# Exploring a minibinder against a Nudix hydrolase domain-containing protein

The target is a Nudix hydrolase domain-containing protein.

Target sequence: MKVRHNVRAVLLDEGRLVFLRRGWPGGSPYCTTVGGGVEPYDADLEAALRREVMEEIGATIGAATEFLTLTEPGGKVTVVQHYFRADVLDLDPDRRGGPELDDPDIGDFSPVWVALDASALAALELQPPELAGYLCEQATTWGGA

Starting minibinder: KGGEKMTKEEFLEYMIEIMVFDNGGNPDSEKFALAHKDEFLDKLDELEKEGAIIDAELFEVMKPFFYKVYKRVKKENQ

Predicted starting complex, target first:
């Protein structure tokens, strides 16, 4: 059984959460976290996280704290998803890169800013459902109420 | 060194699982991949004829191709 490690960022930008709106032909729009697979050239999980955030939304982030790990067993691969909380320090979409952004017509990596509250999160088609449930429960705590 | 050789069908399953989890676990990515299964199998045939071994390391070649198919289909649906 092969094991793959992914890193995912739950980003806070001036008190709002930042996700990516995605869609597949024939499917419905949904949201997911910024992130992706750890590559052999990444020095560690945090290096992979900072690379993915820069590639996907052109942002730099503050201190990253891992708060959740989900293990997703597949038939051919097991994926360990490492979720980090981090504040956005600076964001410039022109700094984005990576293979998904080579075609200007695609548009699927548009960030969305979502209020940090349970109703806004519940209205969002955020995947995976386990993360969405966790964030809904933690919304008040993360908001510093 | 290559990893263990796979059949093309085994590799396709492996690739789809990675792509699903890399894209948030959304089942529509699997549905998309299966709808274009023959195109991915044809690409694997092409790579094998060019001397590639079908193993886990071939994912690094197939990932960009997966997104190439995605971009084309998304554009066609506009």
């Amino acid at each position: 059984m092969k094991v793959r490690h992914n890193v995912r960022a739950v980003l806070l930008d001036e008190g709002r959460l930042v996700f990516l709106r995605r869609g597949w032909p024939g499917g419905s729009p949904y949201c997911t976290t910024v992130g992706g697979g750890v590559e052999p050239y990444d020095a560690d999980l945090e290096a992979a996280l900072r690379r993915e955030v820069m590639e996907e939304i052109g942002a730099t982030i503050g201190a990253a704290t891992e708060f959740l790990t989900l293990t997703e067993p597949g038939g051919k691969v097991t994926v360990v998803q490492h979720y980090f909380r981090a504040d956005v320090l600076d964001l410039d979409p022109d700094r984005r890169g990576g293979p998904e952004l080579d075609d200007p017509d695609i548009g699927d990596f548009s960030p969305v800013w979502v209020a940090l509250d349970a109703s806004a999160l519940a209205a969002l088609e955020l995947q995976p459902p386990e993360l969405a449930g966790y964030l809904c429960e933690q919304a008040t705590t993360w908001g510093g109420a | 060194k290559g990893g263990e050789k796979m059949t093309k069908e085994e590799f396709l399953e492996y690739m789809i699982e990675i792509m699903v989890f890399d894209n948030g676990g959304n089942p529509d990515s699997e549905k998309f991949a299966l709808a274009h299964k023959d195109e991915f199998l044809d690409k694997l045939d092409e790579l094998e004829k060019e001397g590639a071994i079908i193993d886990a390391e071939l994912f690094e070649v197939m990932k960009p191709f997966f997104y190439k198919v995605y971009k084309r289909v998304k554009k066609e649906n506009q």

All structures here, and every verdict on whether binding rises, falls or holds, are computed rather than measured.

## Isoleucine 18 to tyrosine, asparagine 23 to leucine, lysine 75 to tryptophan

In the binder's first helix, Ile18 rests against target Arg4 and Val77, while Asn23 hydrogen-bonds to target Arg22 and Tyr30. In its third helix, Lys75 forms a salt bridge with target Asp105. Does substituting all three damage the interface?

Result: Yes, predicted binding suffers badly. The mutant cannot be placed reliably on the target. Added bulk and lost polar contacts are plausible causes, but no substitution can be singled out.

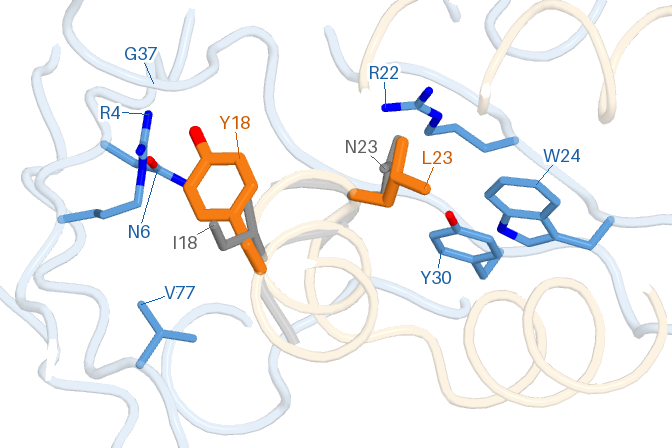
Asparagine 23 to leucine and isoleucine 18 to tyrosine near target Arg4, Arg22, Tyr30 and Val77, with old side chains gray, new ones orange and target residues blue. Each close-up shows one of several predicted models, with close polar atoms joined by dashes; a bond that most other predictions lack is treated as absent in the text.

## Glutamate 17 to lysine, isoleucine 18 to glutamate, tyrosine 67 to asparagine

Binder Glu17 hydrogen-bonds to the target backbone from Gly75 to Val77. Its neighbor Ile18 touches target Arg4 and Val77, and binder Tyr67 meets target Glu100. What happens if we change them together?

Result: Predicted binding gets much weaker, and no dependable complex emerges. Reversing one charge and adding another at a hydrophobic contact may both contribute.

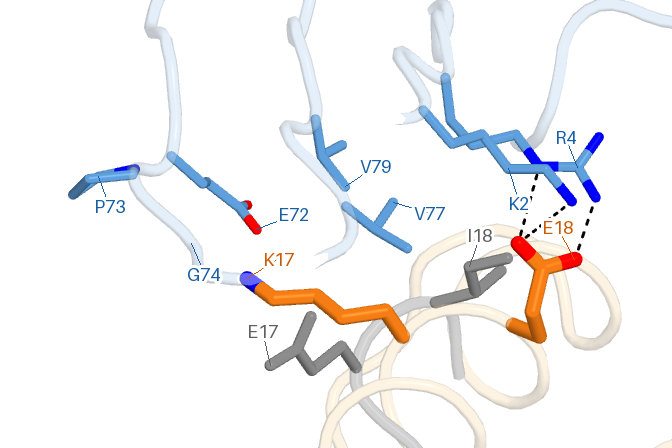
Glutamate 17 to lysine and isoleucine 18 to glutamate, with target Arg4, Gly74 and Val77.

## Asparagine 26 to serine, serine 29 to alanine, glutamate 60 to arginine

The binder's loop residue Asn26 touches target Tyr30 and hydrogen-bonds to Gln127. In its second helix, Ser29 lies against target Trp24, and in its third, Glu60 sits near the like-charged target Glu39. Should this mutant keep, gain or lose binding?

Result: It is likely to gain binding, and becomes the parent sequence. Ser26 keeps the Tyr30 contact but releases Gln127, Ala29 stays against Trp24, and Arg60 forms a salt bridge with Glu39. Turning repulsion into attraction may help, though the three substitutions share the credit.

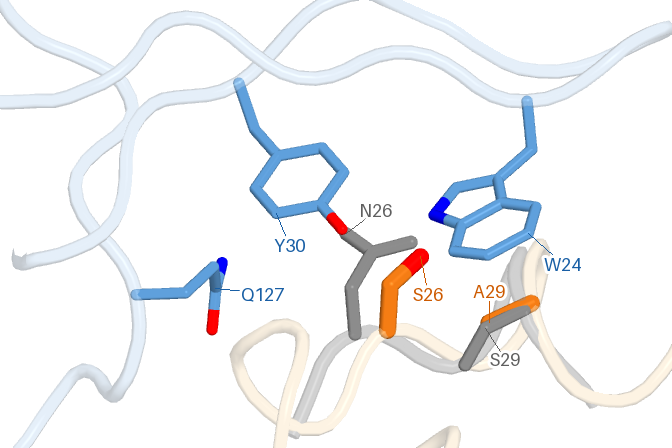
Asparagine 26 to serine and serine 29 to alanine, with target Trp24, Tyr30 and Gln127.

## Tyrosine 67 to valine

Binder Tyr67, in the third helix, now touches target Glu100 and Phe109. Does valine here do anything to binding?

Result: Yes, it is predicted to weaken it, so the parent sequence stays. Val67 touches target Asp105 instead, and binder Tyr70 and Lys71 lose hydrogen bonds. Valine is probably too short to replace the aromatic ring.

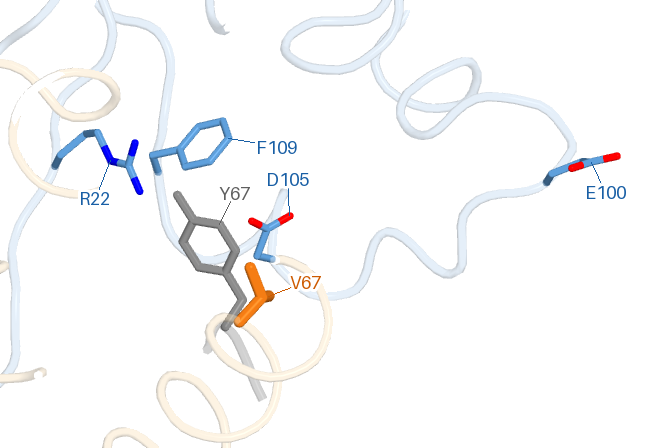
Tyrosine 67 to valine, with target Glu100, Asp105 and Phe109.

## Alanine 29 to methionine

Binder Ala29 sits against target Trp24. Would methionine harm the interface?

Result: Yes, binding likely suffers. Met29 still touches Trp24, but binder Asn23 loses its contact with that ring and its backbone hydrogen bond to target Tyr30. The longer side chain may crowd this corner.

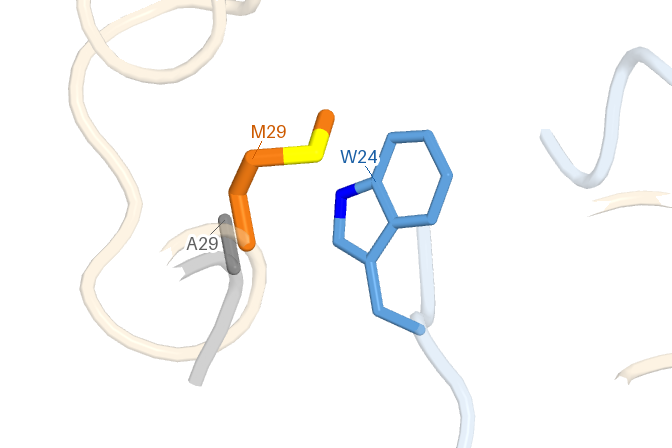
Alanine 29 to methionine beside target Trp24.

## Proline 64 to threonine

Pro64, in the binder's third helix, only grazes target Pro99. What happens with threonine?

Result: Predicted binding drops sharply. Thr64 makes the same glancing contact, which explains little. Binder residues 21, 71 and 75 lose polar contacts, so proline may matter by shaping the helix.

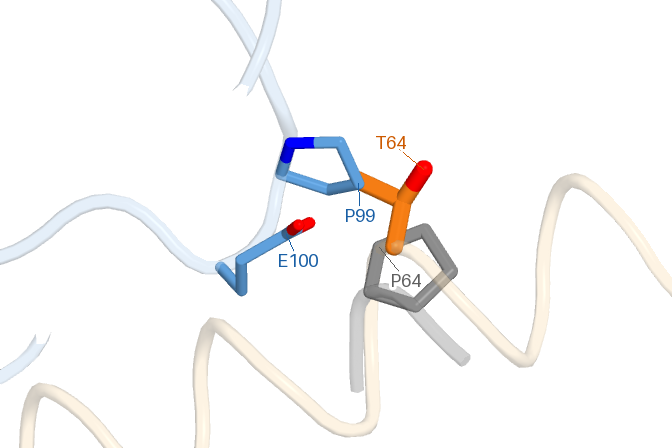
Proline 64 to threonine, with target Pro99 and Glu100.

## Glutamate 13 to histidine, phenylalanine 21 to tyrosine, alanine 29 to methionine

Binder Glu13 touches target Lys76, Phe21 covers target Glu72, Gly74 and Val79, and Ala29 meets target Trp24. Is this combination expected to keep, gain or lose binding?

Result: It is likely to lose a great deal, and its placement becomes uncertain. Methionine 29 was unfavorable alone, but the roles of the other substitutions remain unresolved.

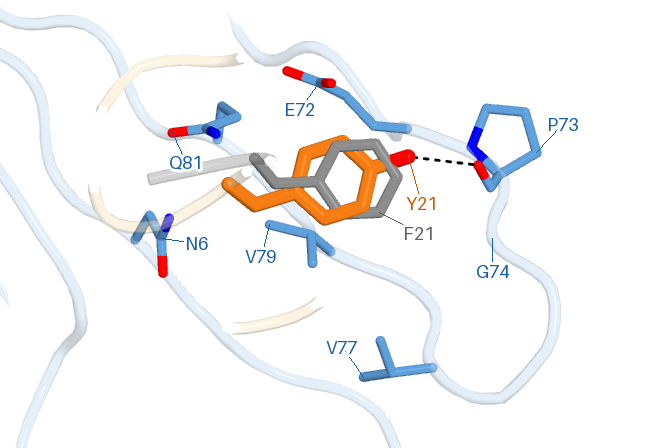
Phenylalanine 21 to tyrosine, with target Glu72, Gly74, Val79 and Gln81.

## Phenylalanine 21 to isoleucine

Besides contacting target Glu72, Gly74 and Val79, binder Phe21 hydrogen-bonds through its backbone to target Gln81. Does isoleucine make any difference?

Result: Yes, it strengthens predicted binding and is carried forward. Ile21 keeps only the Val79 contact, so the gain does not come from touching more. A compact, branched side chain may simply fit this strand better.

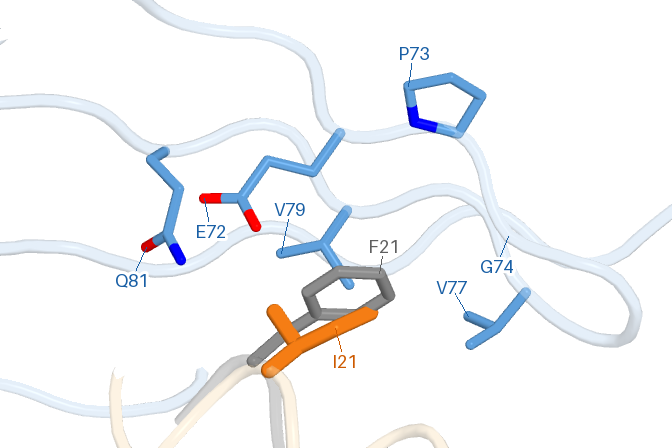
Phenylalanine 21 to isoleucine, with target Glu72, Val79 and Gln81.

## Lysine 74 to leucine

In the new parent sequence, Lys74 of the third helix has no lasting contact with the target. Does leucine damage the interface?

Result: No, binding likely holds. Leu74 is similarly unengaged, and the parent sequence keeps its lysine.

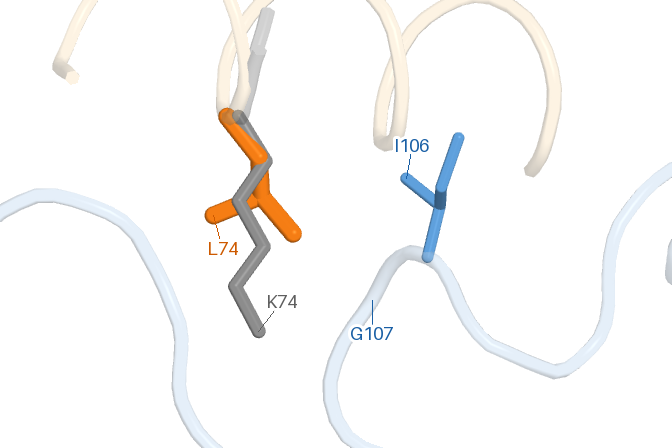
Lysine 74 to leucine, with target Ile106 and Gly107.

## Lysine 71 to leucine, valine 73 to phenylalanine, lysine 75 to proline

Binder Lys71 leans on target Ile106, while Val73 and Lys75 just brush target Pro25 and Asp103, respectively. What happens when all three change?

Result: Modelled binding gets far weaker. Leu71 and Phe73 retain the old contacts, and Pro75 meets target Trp24. Proline could distort the helix end, and losing lysines near an acidic target loop could also hurt.

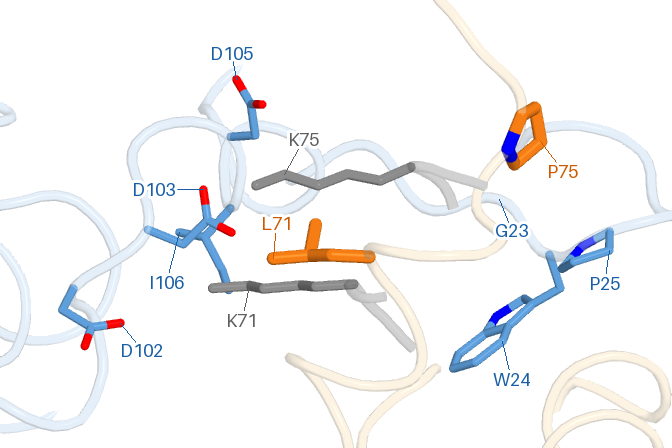
Lysine 71 to leucine and lysine 75 to proline, with target Trp24, Asp103 and Ile106.

## Aspartate 22 to tyrosine

Asp22, in the binder's first helix, forms a salt bridge with target Arg4, a hydrogen bond to Asn6 and a backbone hydrogen bond to Arg8. Should the tyrosine mutant keep, gain or lose binding?

Result: It is likely to lose heavily, with no trustworthy binding arrangement. Tyrosine removes the negative charge that probably anchors this polar site, and adds considerable bulk.

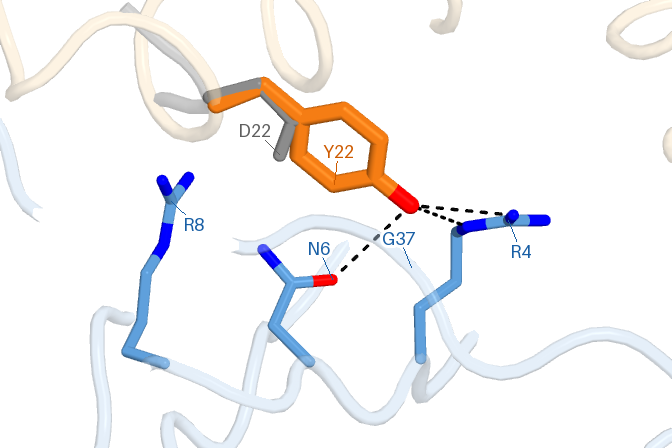
Aspartate 22 to tyrosine, with target Arg4, Asn6 and Arg8.

## Tyrosine 70 to glycine

From the binder's third helix, Tyr70 hydrogen-bonds to the backbone of target Gly23 and lies against Trp24. Does glycine affect binding?

Result: Yes, predicted binding weakens. Gly70 gives up both interactions and only skims target Pro25. It may also make the helix less stable.

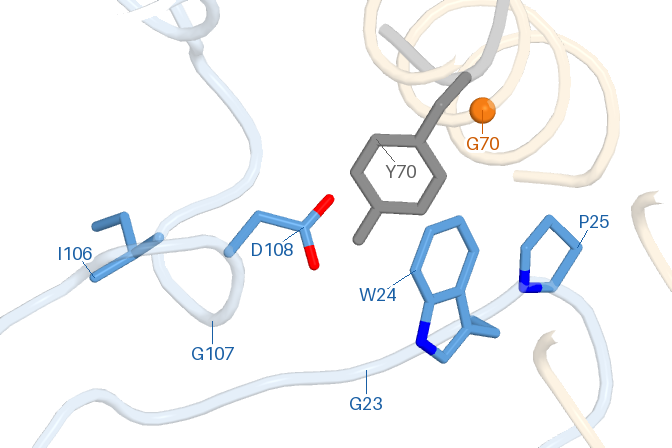
Tyrosine 70 to glycine, with target Gly23, Trp24 and Pro25.

## Tyrosine 70 to histidine

Would swapping the same tyrosine for histidine damage the interface around target Gly23 and Trp24?

Result: No, it likely benefits binding, and this mutant becomes the parent sequence. His70 preserves both interactions and adds target Phe109. Binder Tyr67 gains target Ile106 and Gly107, and Lys74 now hydrogen-bonds to the backbone of target Asp108. A smaller ring that still hydrogen-bonds may let the helix settle better.

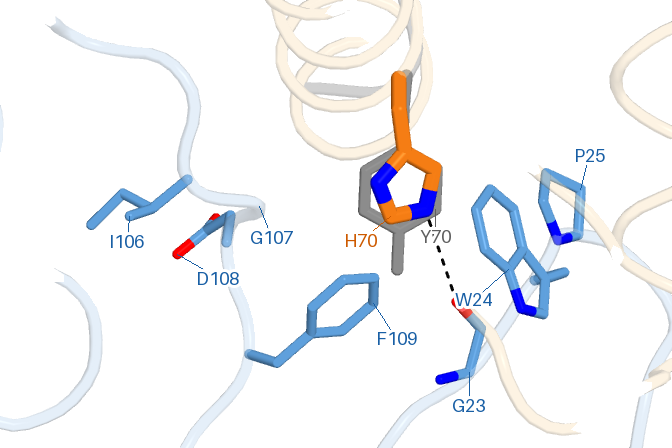
Tyrosine 70 to histidine, with target Gly23, Trp24 and Phe109.

## Glutamate 17 to lysine

Binder Glu17 nestles into the target's Gly74 to Lys76 loop, hydrogen-bonding to the backbone from Gly75 to Val77. What happens with lysine alone?

Result: Predicted binding falls steeply. Lys17 finds a different set of backbone hydrogen bonds, and binder Glu13 loses its salt bridge to target Lys76. The loop probably prefers a carboxylate, which can accept hydrogen bonds from backbone amides.

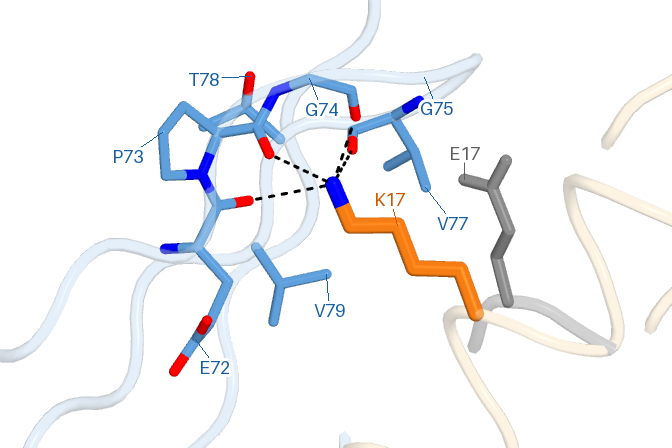
Glutamate 17 to lysine, with target Glu72, Pro73, Gly74, Gly75 and Val77.

## Glycine 25 to arginine

Binder Gly25 sits in a loop without any persistent target contact. Is the arginine mutant expected to keep, gain or lose binding?

Result: It is likely to keep it, and glycine stays. Arg25 forms a salt bridge with target Glu72 and a hydrogen bond to the backbone of Pro73. The cost of ordering a long, exposed side chain may offset these.

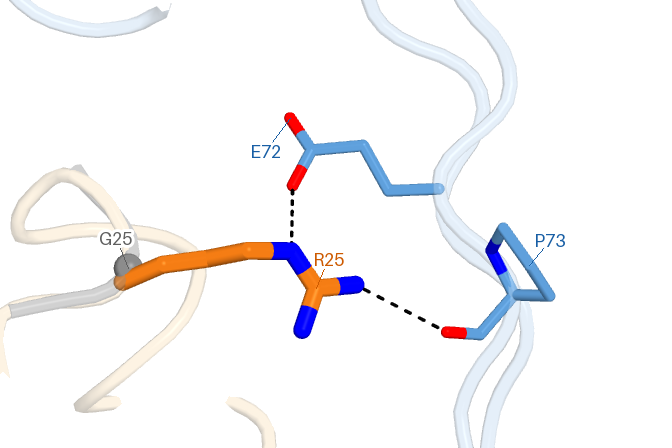
Glycine 25 to arginine, with target Glu72 and Pro73.

## Isoleucine 18 to leucine, asparagine 23 to leucine, lysine 63 to glutamate

Binder Ile18 touches target Arg4, and Asn23 hydrogen-bonds to target Arg22. Binder Lys63 contacts target Asp105 but lies near the like-charged Arg4. Do these substitutions alter binding?

Result: Yes, they greatly weaken it in the prediction. Leu18 adds target Val77, Leu23 loses the Arg22 hydrogen bond, and Glu63 disengages. Both mutants containing Leu23 fare badly, which makes it a suspect, although neither isolates it.

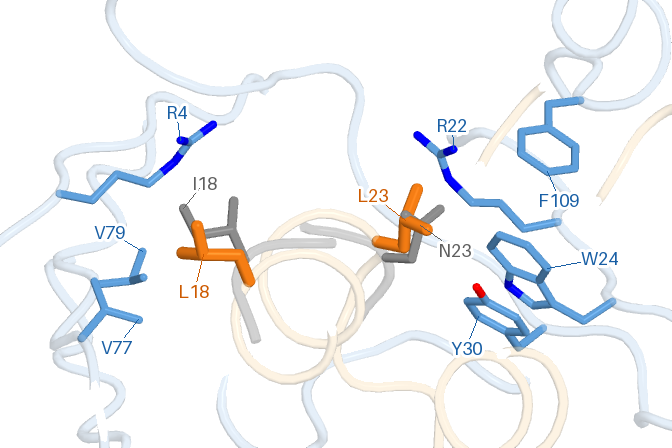
Asparagine 23 to leucine and isoleucine 18 to leucine, with target Arg4, Arg22, Trp24 and Val77.

## Glutamate 10 to asparagine

Glu10, in the binder's first helix, makes only slight contact with target Lys76. Does asparagine harm the interface?

Result: No, binding likely holds. Asn10 is just as peripheral, and the parent sequence is retained.

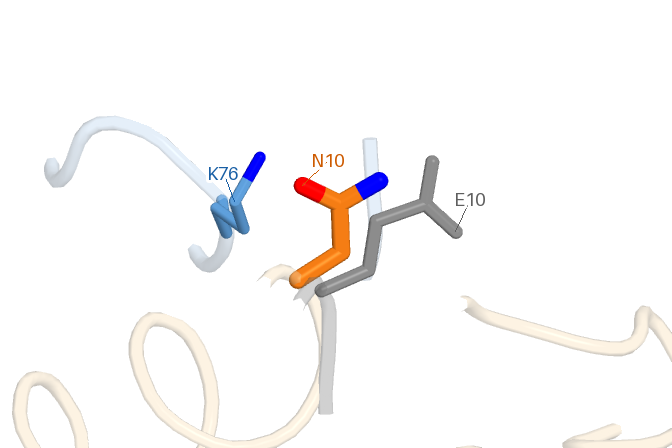
Glutamate 10 to asparagine beside target Lys76.

## Aspartate 22 to asparagine

Binder Asp22 still engages target Arg4, Asn6 and Arg8. What happens with asparagine, similar in shape but neutral?

Result: Predicted binding gets much weaker. Asn22 keeps the hydrogen bonds to Asn6 and Arg8 but loses the Arg4 salt bridge, strongly suggesting that the charge matters.

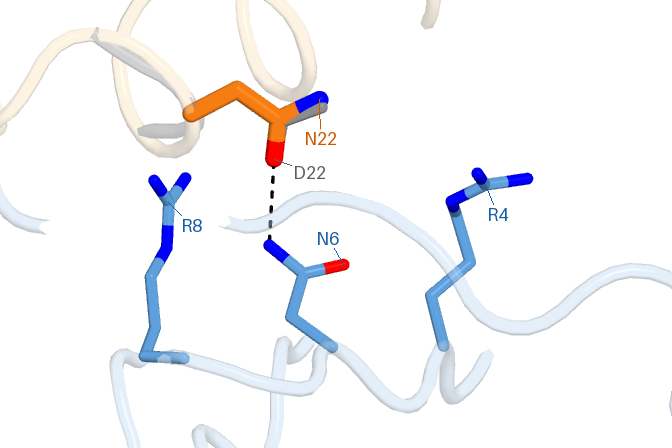
Aspartate 22 to asparagine, with target Arg4, Asn6 and Arg8.

## Aspartate 22 to glutamine

Should a glutamine in place of binder Asp22, facing the same Arg4, Asn6 and Arg8 site, keep, gain or lose binding?

Result: It is likely to lose substantially, and no reliable complex is found. Like tyrosine and asparagine, glutamine lacks the charge, and its extra length may worsen the fit.

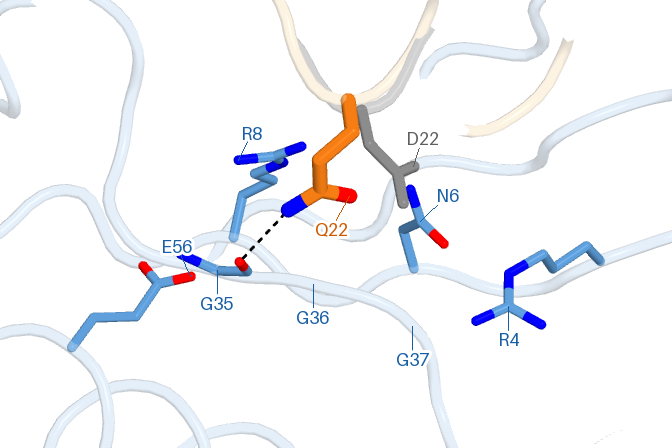
Aspartate 22 to glutamine, with target Arg4, Asn6 and Arg8.

## The resulting design

The best design carries asparagine 26 to serine, serine 29 to alanine, glutamate 60 to arginine, phenylalanine 21 to isoleucine and tyrosine 70 to histidine. It is predicted to bind far better than the starting minibinder, with a confidently modelled interface.

Final sequence: KGGEKMTKEEFLEYMIEIMVIDNGGSPDAEKFALAHKDEFLDKLDELEKEGAIIDAELFRVMKPFFYKVHKRVKKENQ

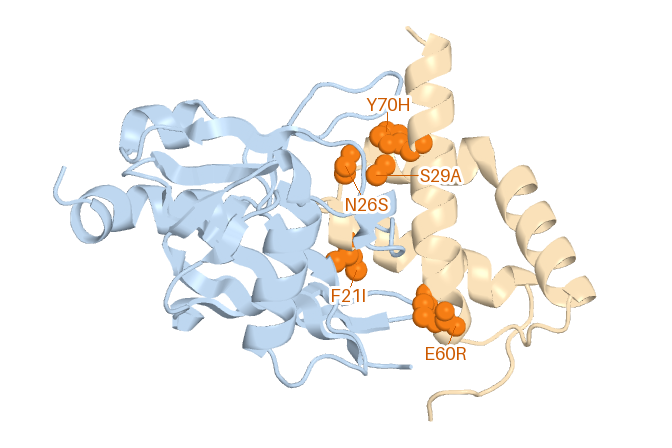
The final complex, with the target pale blue, the binder pale orange and side chains that differ from the start as orange spheres.

## What this target wants

The predictions favor acidic anchors on the binder's first helix: Asp22 for target Arg4, and Glu17 for the target backbone from Gly75 to Val77. Beside them, they favor a compact hydrophobe at binder position 21 against target Val79. Ile18 and Asn23 seem worth keeping, though neither was changed alone.

Around target Trp24 and Phe109, the preferred binder residues are a small one at 29, an aromatic at 67 and a small, hydrogen-bonding ring at 70. Ser26 and Arg60 arrived with Ala29, so their individual value is uncertain, and Arg60's salt bridge is absent from the final model. Binder positions 10, 25 and 74 tolerated the substitutions tried.

The predictions argue against neutralizing Asp22, reversing the charge of Glu17, enlarging Ala29, stripping the rings from 67 or 70, and replacing Pro64 with threonine.